Interviewer: The target is an anti-sigma factor antagonist from Nitrospirota: MAYTMEEFMNVTQEKRENVVVVHLAGRFDFGARKTFKDGLGEAMKEELPIVLNFGEVSFVDSSALGILVIAHQTLKSKKIPFSLVNPQPYVRQVLDLANVAKMIPIYQTIGEVPQMAVVSS

The starting design is an 87-residue minibinder: QSLLEEMEKAGDNFIDLLKNSKDGSEETFDKLEDALDDYQEAKEKVKEAAESSEEEGSESSEELAEAAEIFDQEFLASLIKELKKLN

Folding the sequences together gives this model.
């Protein structure tokens, strides 16, 4: 019986014209690492900019910050643009404390993502 | 005590790897991932030890859990410090 799996993060993706949106839901902690890595790997196959939707992420800890650092380095090395959107207030405070926006741009909505605006115009 | 030291060493190792991860090599990313796994495994060991002591109702279980929280906060602080440099 896996009690911790009830709070397991759910990862889905949605291909838009110019980006892949990766929707995250639930707790982003170390238990979410494999699901996140697998979801990111699938999104990377599209070879488009990747947008992480944090709108349904309820919790982020130090392990999640480490995972985001690794994701940033991976996508940077492959020259894939990478951004975050729609973090809930508490999660945004954690991301701001860690200065994540210096590595990975953070926007309030997907419409604010530059890759959406530049390509669609 | 030795579990707490393992947790601290693993966290320091991740931070050190992060400080030196200037290239995008796959080997560097694998090392960072392994170091994060090590840190989490060490943290879980401390958590399990604290839970065992808590079942006995001892003061030492509360002290162990508090110390682990302090180390995790120190890891977070170190991570924040390095992220501010990486831009």
């Amino acid at each position: 019986m896996a009690y911790t799996m009830e709070e397991f993060m759910n990862v889905t993706q949605e291909k838009r014209e110019n980006v892949v949106v990766v929707h995250l839901a639930g707790r982003f902690d170390f238990g979410a690492r494999k699901t996140f890595k697998d979801g990111l790997g699938e999104a990377m196959k599209e070879e488009l900019p990747i947008v992480l939707n944090f709108g349904e992420v309820s919790f982020v800890d130090s392990s999640a910050l480490g995972i985001l650092v690794i994701a940033h380095q991976t996508l940077k090395s492959k020259k894939i643009p990478f951004s975050l959107v729609n973090p809930q207030p508490y999660v945004r405070q954690v991301l701001d404390l860690a200065n994540v926006a210096k590595m990975i741009p953070i926007y309030q909505t997907i419409g604010e993502v530059p890759q959406m605006a530049v390509v669609s115009s | 005590q030795s579990l707490l030291e393992e947790m601290e060493k693993a966290g320091d190792n991740f931070i050190d790897l992060l400080k030196n991860s200037k290239d995008g090599s796959e080997e560097t990313f694998d090392k960072l991932e392994d170091a994060l796994d090590d840190y989490q495994e060490a943290k879980e060991k401390v958590k399990e030890a604290a839970e065992s002591s808590e079942e006995e109702g001892s003061e030492s279980s509360e002290e162990l859990a508090e110390a682990a929280e302090i180390f995790d906060q120190e890891f977070l602080a170190s991570l924040i410090k390095e992220l501010k440099k990486l831009n």

Where do they meet?

Designer: Mostly along target helices. Binder F14, L18, L32 and L36 cover a largely nonpolar patch formed by target F30, G66, I67, V69 and I70. Binder E33 and D37 pair with basic side chains nearby, Q40 and D72 hydrogen-bond to target S63 and S62, and helix 3 reaches target M103. All structures and binding effects here are computed predictions, not measurements.

Interviewer: Each trial alters the incumbent, the best binder so far. What does L18->F + L36->V do?

Designer: It ranks worse, with no reliable placement. In the incumbent, helix 1's L18 touches target V69, and helix 2's L36 covers target F30, G66 and I67. Enlarging one while shortening the other may spoil the fit.

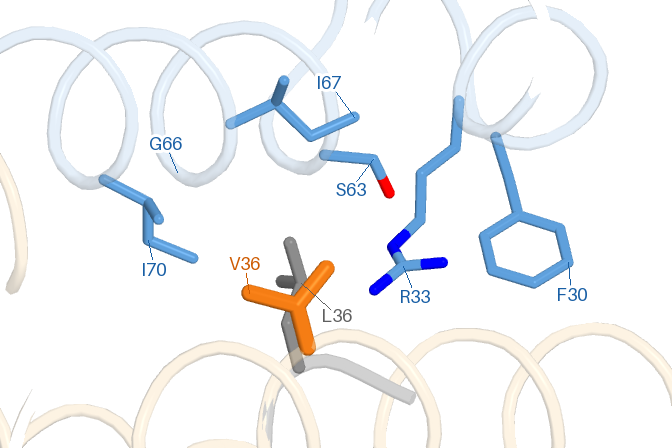
L36->V near target F30, G66 and I67, with the old side chain gray, the new orange and target residues blue. Only one of the repeated predictions is pictured each time, with dashes for its possible hydrogen bonds; the text follows the consensus of the predictions, so the two can differ.

Interviewer: And L32->F + D37->S?

Designer: The pair is predicted to be tolerated, but the incumbent stays. In helix 2, phenylalanine keeps leucine's contact with target I70, while serine trades a salt bridge to target R33 for contact with target F30.

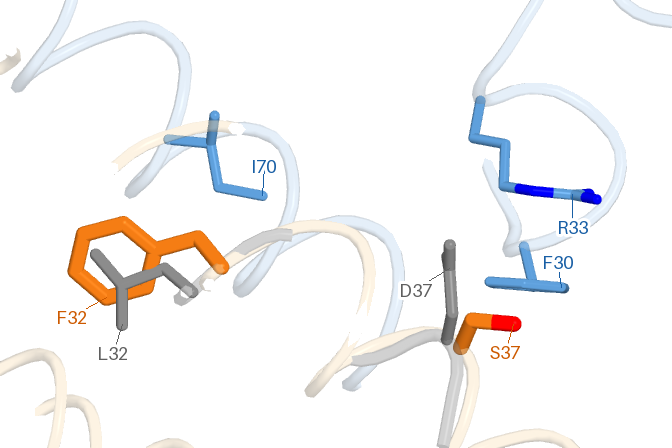
D37->S and L32->F with target F30, R33 and I70.

Interviewer: What about L36->F + F75->P?

Designer: The modelled interface deteriorates, and the pose is uncertain. A ring at 36 may crowd target G66. Binder F75 only grazes target S62, but proline could distort helix 3.

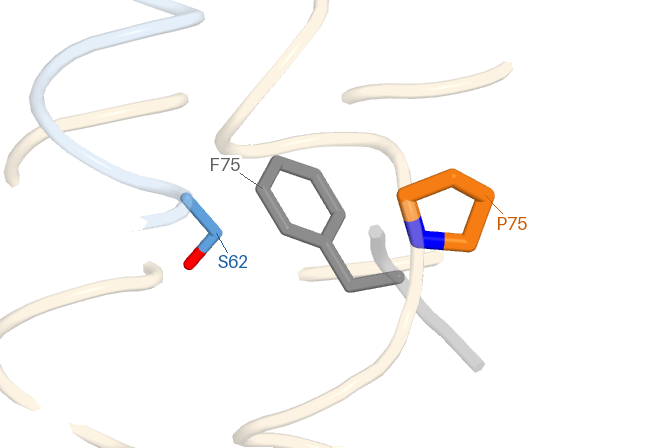
F75->P near target S62, overlaid on the earlier pose.

Interviewer: F14->N + N87->T?

Designer: This ranks worse and docks unconvincingly. Helix 1 loses the ring covering target G66 and I70, plausibly a costly loss of nonpolar surface. The binder's terminal residue, previously against target K102, changes too, so the blame is unclear.

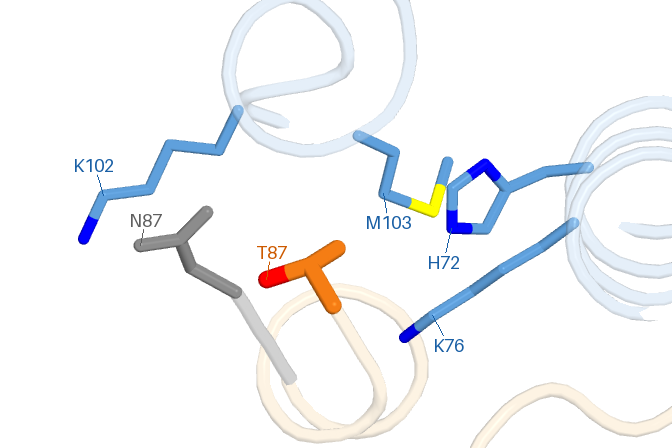
N87->T near target K102 and M103, overlaid on the earlier pose.

Interviewer: How does L36->R + K43->E fare?

Designer: It is predicted to be damaging, leaving no dependable pose. Arginine would bring charge to leucine's nonpolar patch, while glutamate reverses a helix 2 charge at the fringe of target S62 and S63.

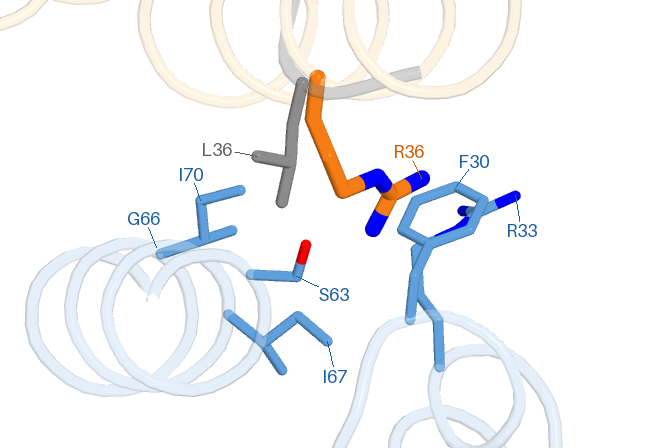
L36->R near target F30, G66 and I67, overlaid on the earlier pose.

Interviewer: And L36->N + N87->Q?

Designer: The variant ranks worse, and its contacts are unresolved. Polar asparagine may cover target F30 and I67 less well than leucine, while glutamine lengthens the side chain that lay against target K102.

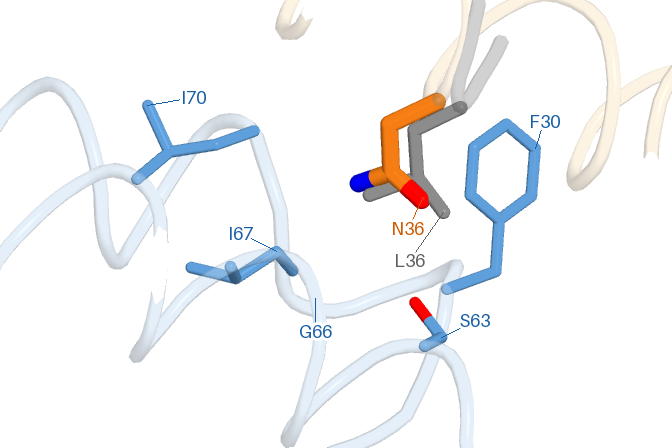
L36->N with target F30, G66 and I67.

Interviewer: What happens with L32->I + L79->Y?

Designer: The modelled interface deteriorates, with no settled arrangement. Isoleucine branches closer to the backbone, possibly fitting target I70 less well. Binder L79 in helix 3 skims target S62, L65 and G66, where tyrosine may lack room.

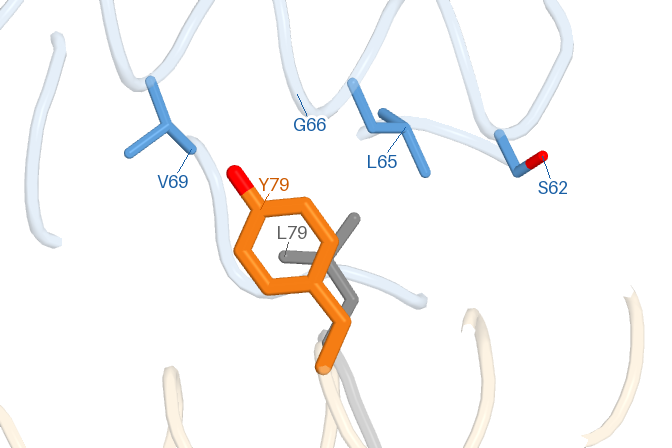
L79->Y with target S62, L65, G66 and V69.

Interviewer: L18->M + F75->P?

Designer: That ranks worse, without a trustworthy pose. Flexible methionine replaces the leucine against target V69. Both pairs containing P75 lose ground, which suggests helix disruption without isolating it.

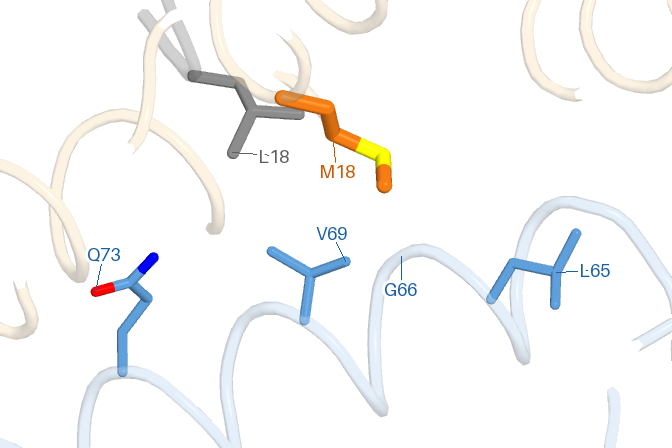
L18->M with target V69 and Q73.

Interviewer: How about Q40->S + N87->Q?

Designer: The modelled interface improves, and this becomes the incumbent. In helix 2, serine keeps glutamine's contact with target F30 and hydrogen bond to target S63. Binder K43 gains a salt bridge to target D61 and a hydrogen bond to target S62, perhaps because its smaller neighbour allows a closer approach. Binder residue 87 leaves target K102 and just brushes target K76.

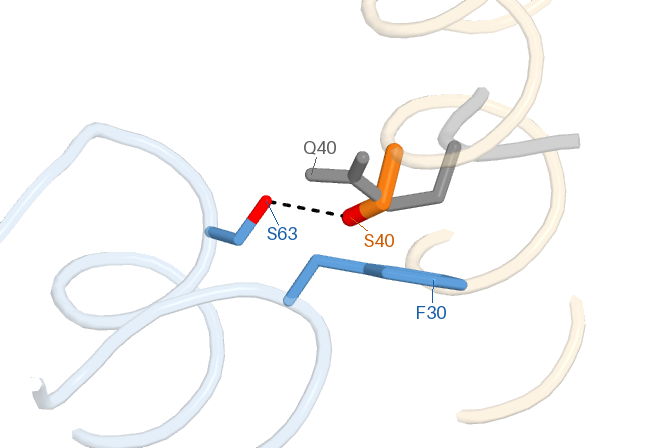
Q40->S with target F30 and S63.

Interviewer: From there, L36->E + K84->R?

Designer: It is predicted to be damaging, and the placement is unclear. Binder L36 now covers target G66, I67 and I70, where burying a carboxylate is probably costly. Binder K84 in helix 3 hardly meets target K102, and arginine keeps its positive charge.

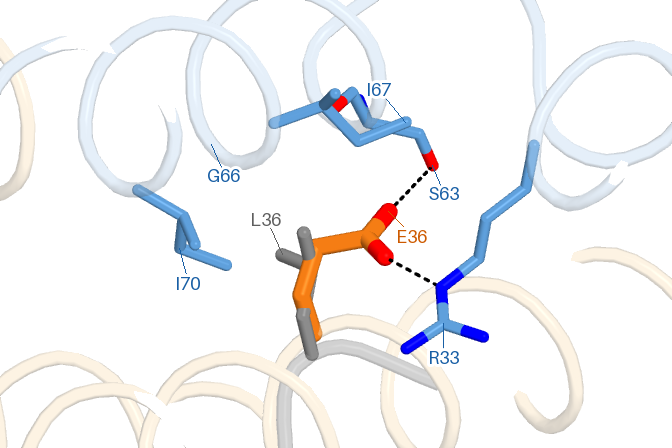
L36->E with target G66, I67 and I70.

Interviewer: And L32->I + K43->E?

Designer: This ranks far worse, with no credible pose. Glutamate would face the acidic target D61 where lysine formed a salt bridge, so repulsion is plausible. Altered packing against target I70 from binder position 32 may contribute.

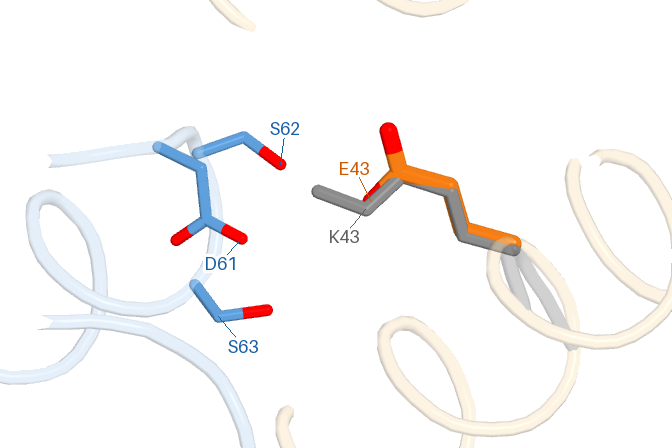
K43->E near target D61, S62 and S63, overlaid on the earlier pose.

Interviewer: What does D72->A + L76->H do?

Designer: The modelled interface deteriorates, and the new contacts cannot be read. In helix 3, alanine cannot keep aspartate's hydrogen bond to target S62, and histidine may be too polar for target L65, which leucine touched.

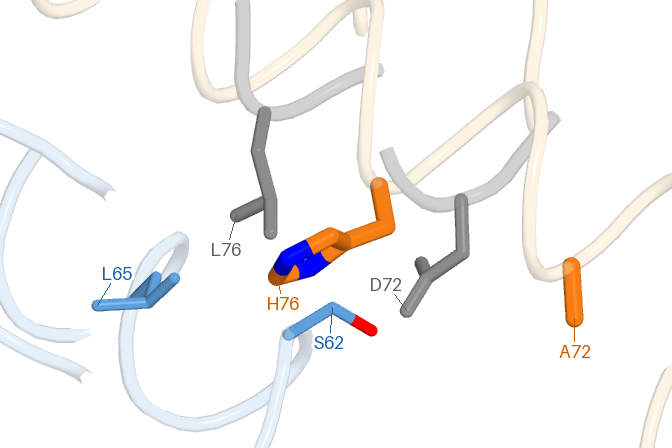
L76->H and D72->A with target S62 and L65.

Interviewer: L36->H + L83->A?

Designer: The pair ranks worse and finds no convincing position. Histidine brings a polar ring to the patch around target I67, while alanine shortens helix 3's reach toward target V69 and M103. This trial cannot separate them.

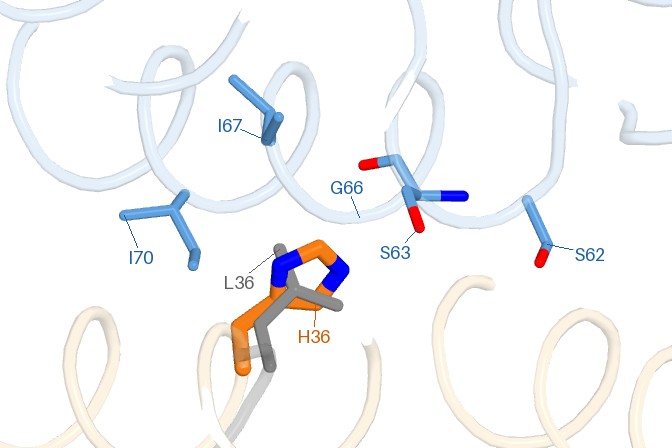
L36->H with target G66, I67 and I70.

Interviewer: What about F14->Q + K43->L?

Designer: It is predicted to be severely damaging, with the pose undetermined. Glutamine replaces the ring against target I70, and leucine cannot reproduce lysine's polar bonds to target D61 and S62. Either loss could matter.

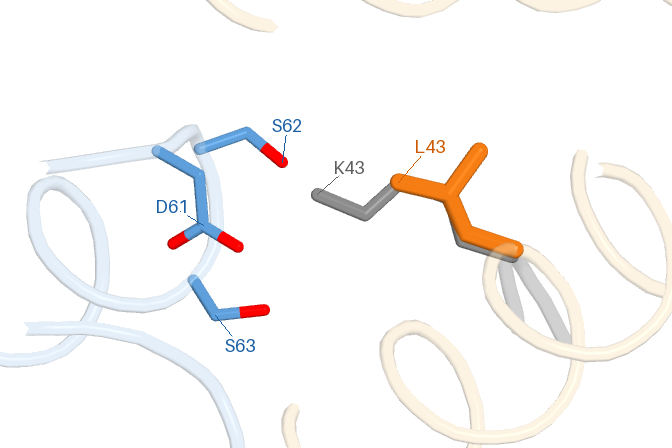
K43->L near target D61, S62 and S63, overlaid on the earlier pose.

Interviewer: And L36->N + L76->V?

Designer: It ranks about the same, so neither substitution is kept. Asparagine retains target G66 but loses I67 and I70, and binder D37 stops packing against target R33. Valine touches target S62 as well as L65, possibly compensating.

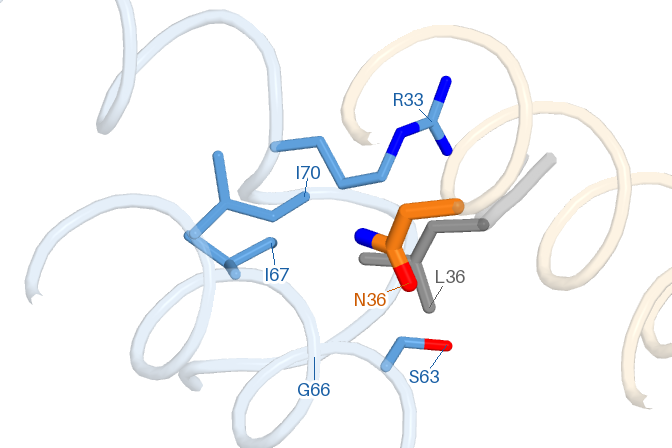
L36->N with target R33, G66, I67 and I70.

Interviewer: How does E59->P + L76->V fare?

Designer: The modelled interface improves greatly, and both substitutions carry forward. Compact valine again meets target S62 and L65, this time with binder L36 intact, although binder K43 loses its salt bridge to target D61. Position 59 in helix 3 has no persistent target contact before or after, so the contacts don't explain a gain this large.

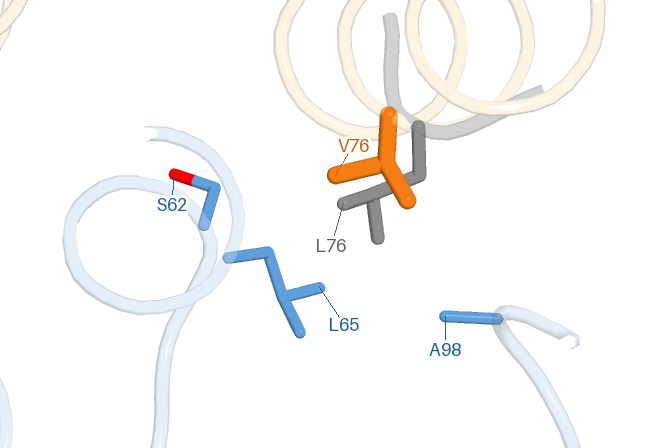
L76->V with target S62, L65 and A98.

Interviewer: E26->D + L83->A?

Designer: This is predicted to be advantageous and becomes the incumbent. Alanine keeps target V69 and M103 but loses Q73. Binder Q87 gains a hydrogen bond to the backbone of target M103, perhaps because the helix end sits closer. In helix 2, aspartate lightly meets target K78, where glutamate had no lasting contact.

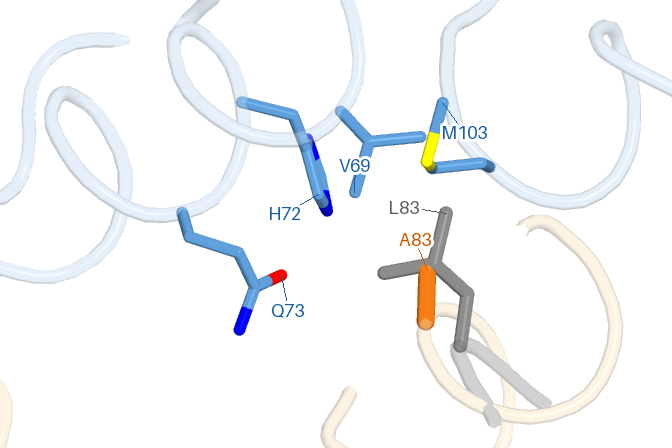
L83->A with target V69, Q73 and M103.

Interviewer: What happens with E69->R + K84->I?

Designer: It ranks better, and both are kept. Binder K84 sat near the like charge of target K102, whereas isoleucine rests against that lysine, plausibly replacing repulsion with packing. Binder position 69 makes no consistent contact either way. Binder D26 gains a salt bridge to target K78, and Q87 shifts its hydrogen bond from the backbone of target M103 to that of K102.

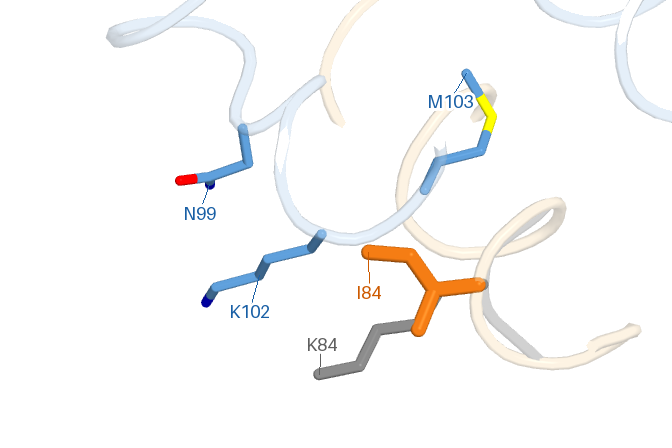
K84->I with target N99, K102 and M103.

Interviewer: And L18->F + L36->V on this incumbent?

Designer: The modelled interface deteriorates sharply. Phenylalanine reaches target Q73 as well as V69, but valine loses target I67. Binder L79 and L86 lose target G66 and Q73, respectively. Binder K43 gains bonds to target D61 and S63, and D37 packs against target R33, yet these apparently cannot offset the disturbed packing.

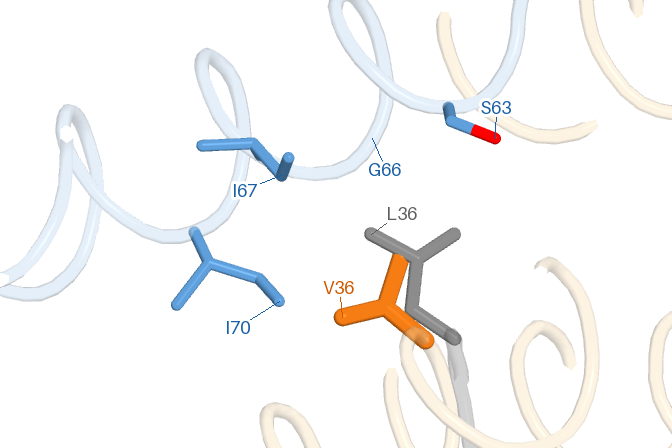
L36->V with target S63, G66, I67 and I70.

Interviewer: Which design is best overall?

Designer: The one carrying E26->D + Q40->S + E59->P + E69->R + L76->V + L83->A + K84->I + N87->Q. It ranks far better than the start, with a confidently predicted interface: QSLLEEMEKAGDNFIDLLKNSKDGSDETFDKLEDALDDYSEAKEKVKEAAESSEEEGSPSSEELAEAARIFDQEFVASLIKEAIKLQ

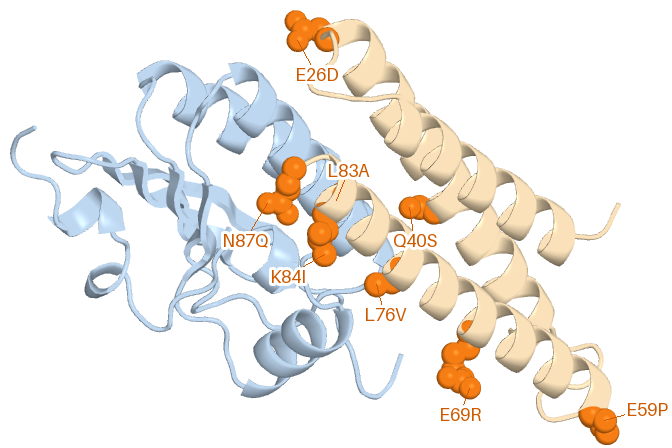
The final complex, with the target pale blue, the binder pale orange and side chains that differ from the start as orange spheres.

Interviewer: What does this target want from a binder?

Designer: The predictions favor nonpolar cover for target G66, I67, V69 and I70, supplied by binder F14, L18, L32, L36 and L79. Beside these, they favor compact side chains: serine at 40 for target S63, valine at 76 for target L65, and alanine at 83 for target V69 and M103, though that alanine ranks worse when paired with H36.

Around the rim, the favored design sets acidic D26, E33 and D37 against target K78, K37 and R33. It offers target S62 hydrogen bonds from K43 and D72, and target K102 a nonpolar neighbour at 84. The salt bridge to target D61 appears dispensable.

The predictions discourage polar residues at binder position 14, charge or rings at 36, replacing K43, proline at 75, and F18 combined with V36. Because every substitution comes paired with another, each single-position preference remains an inference.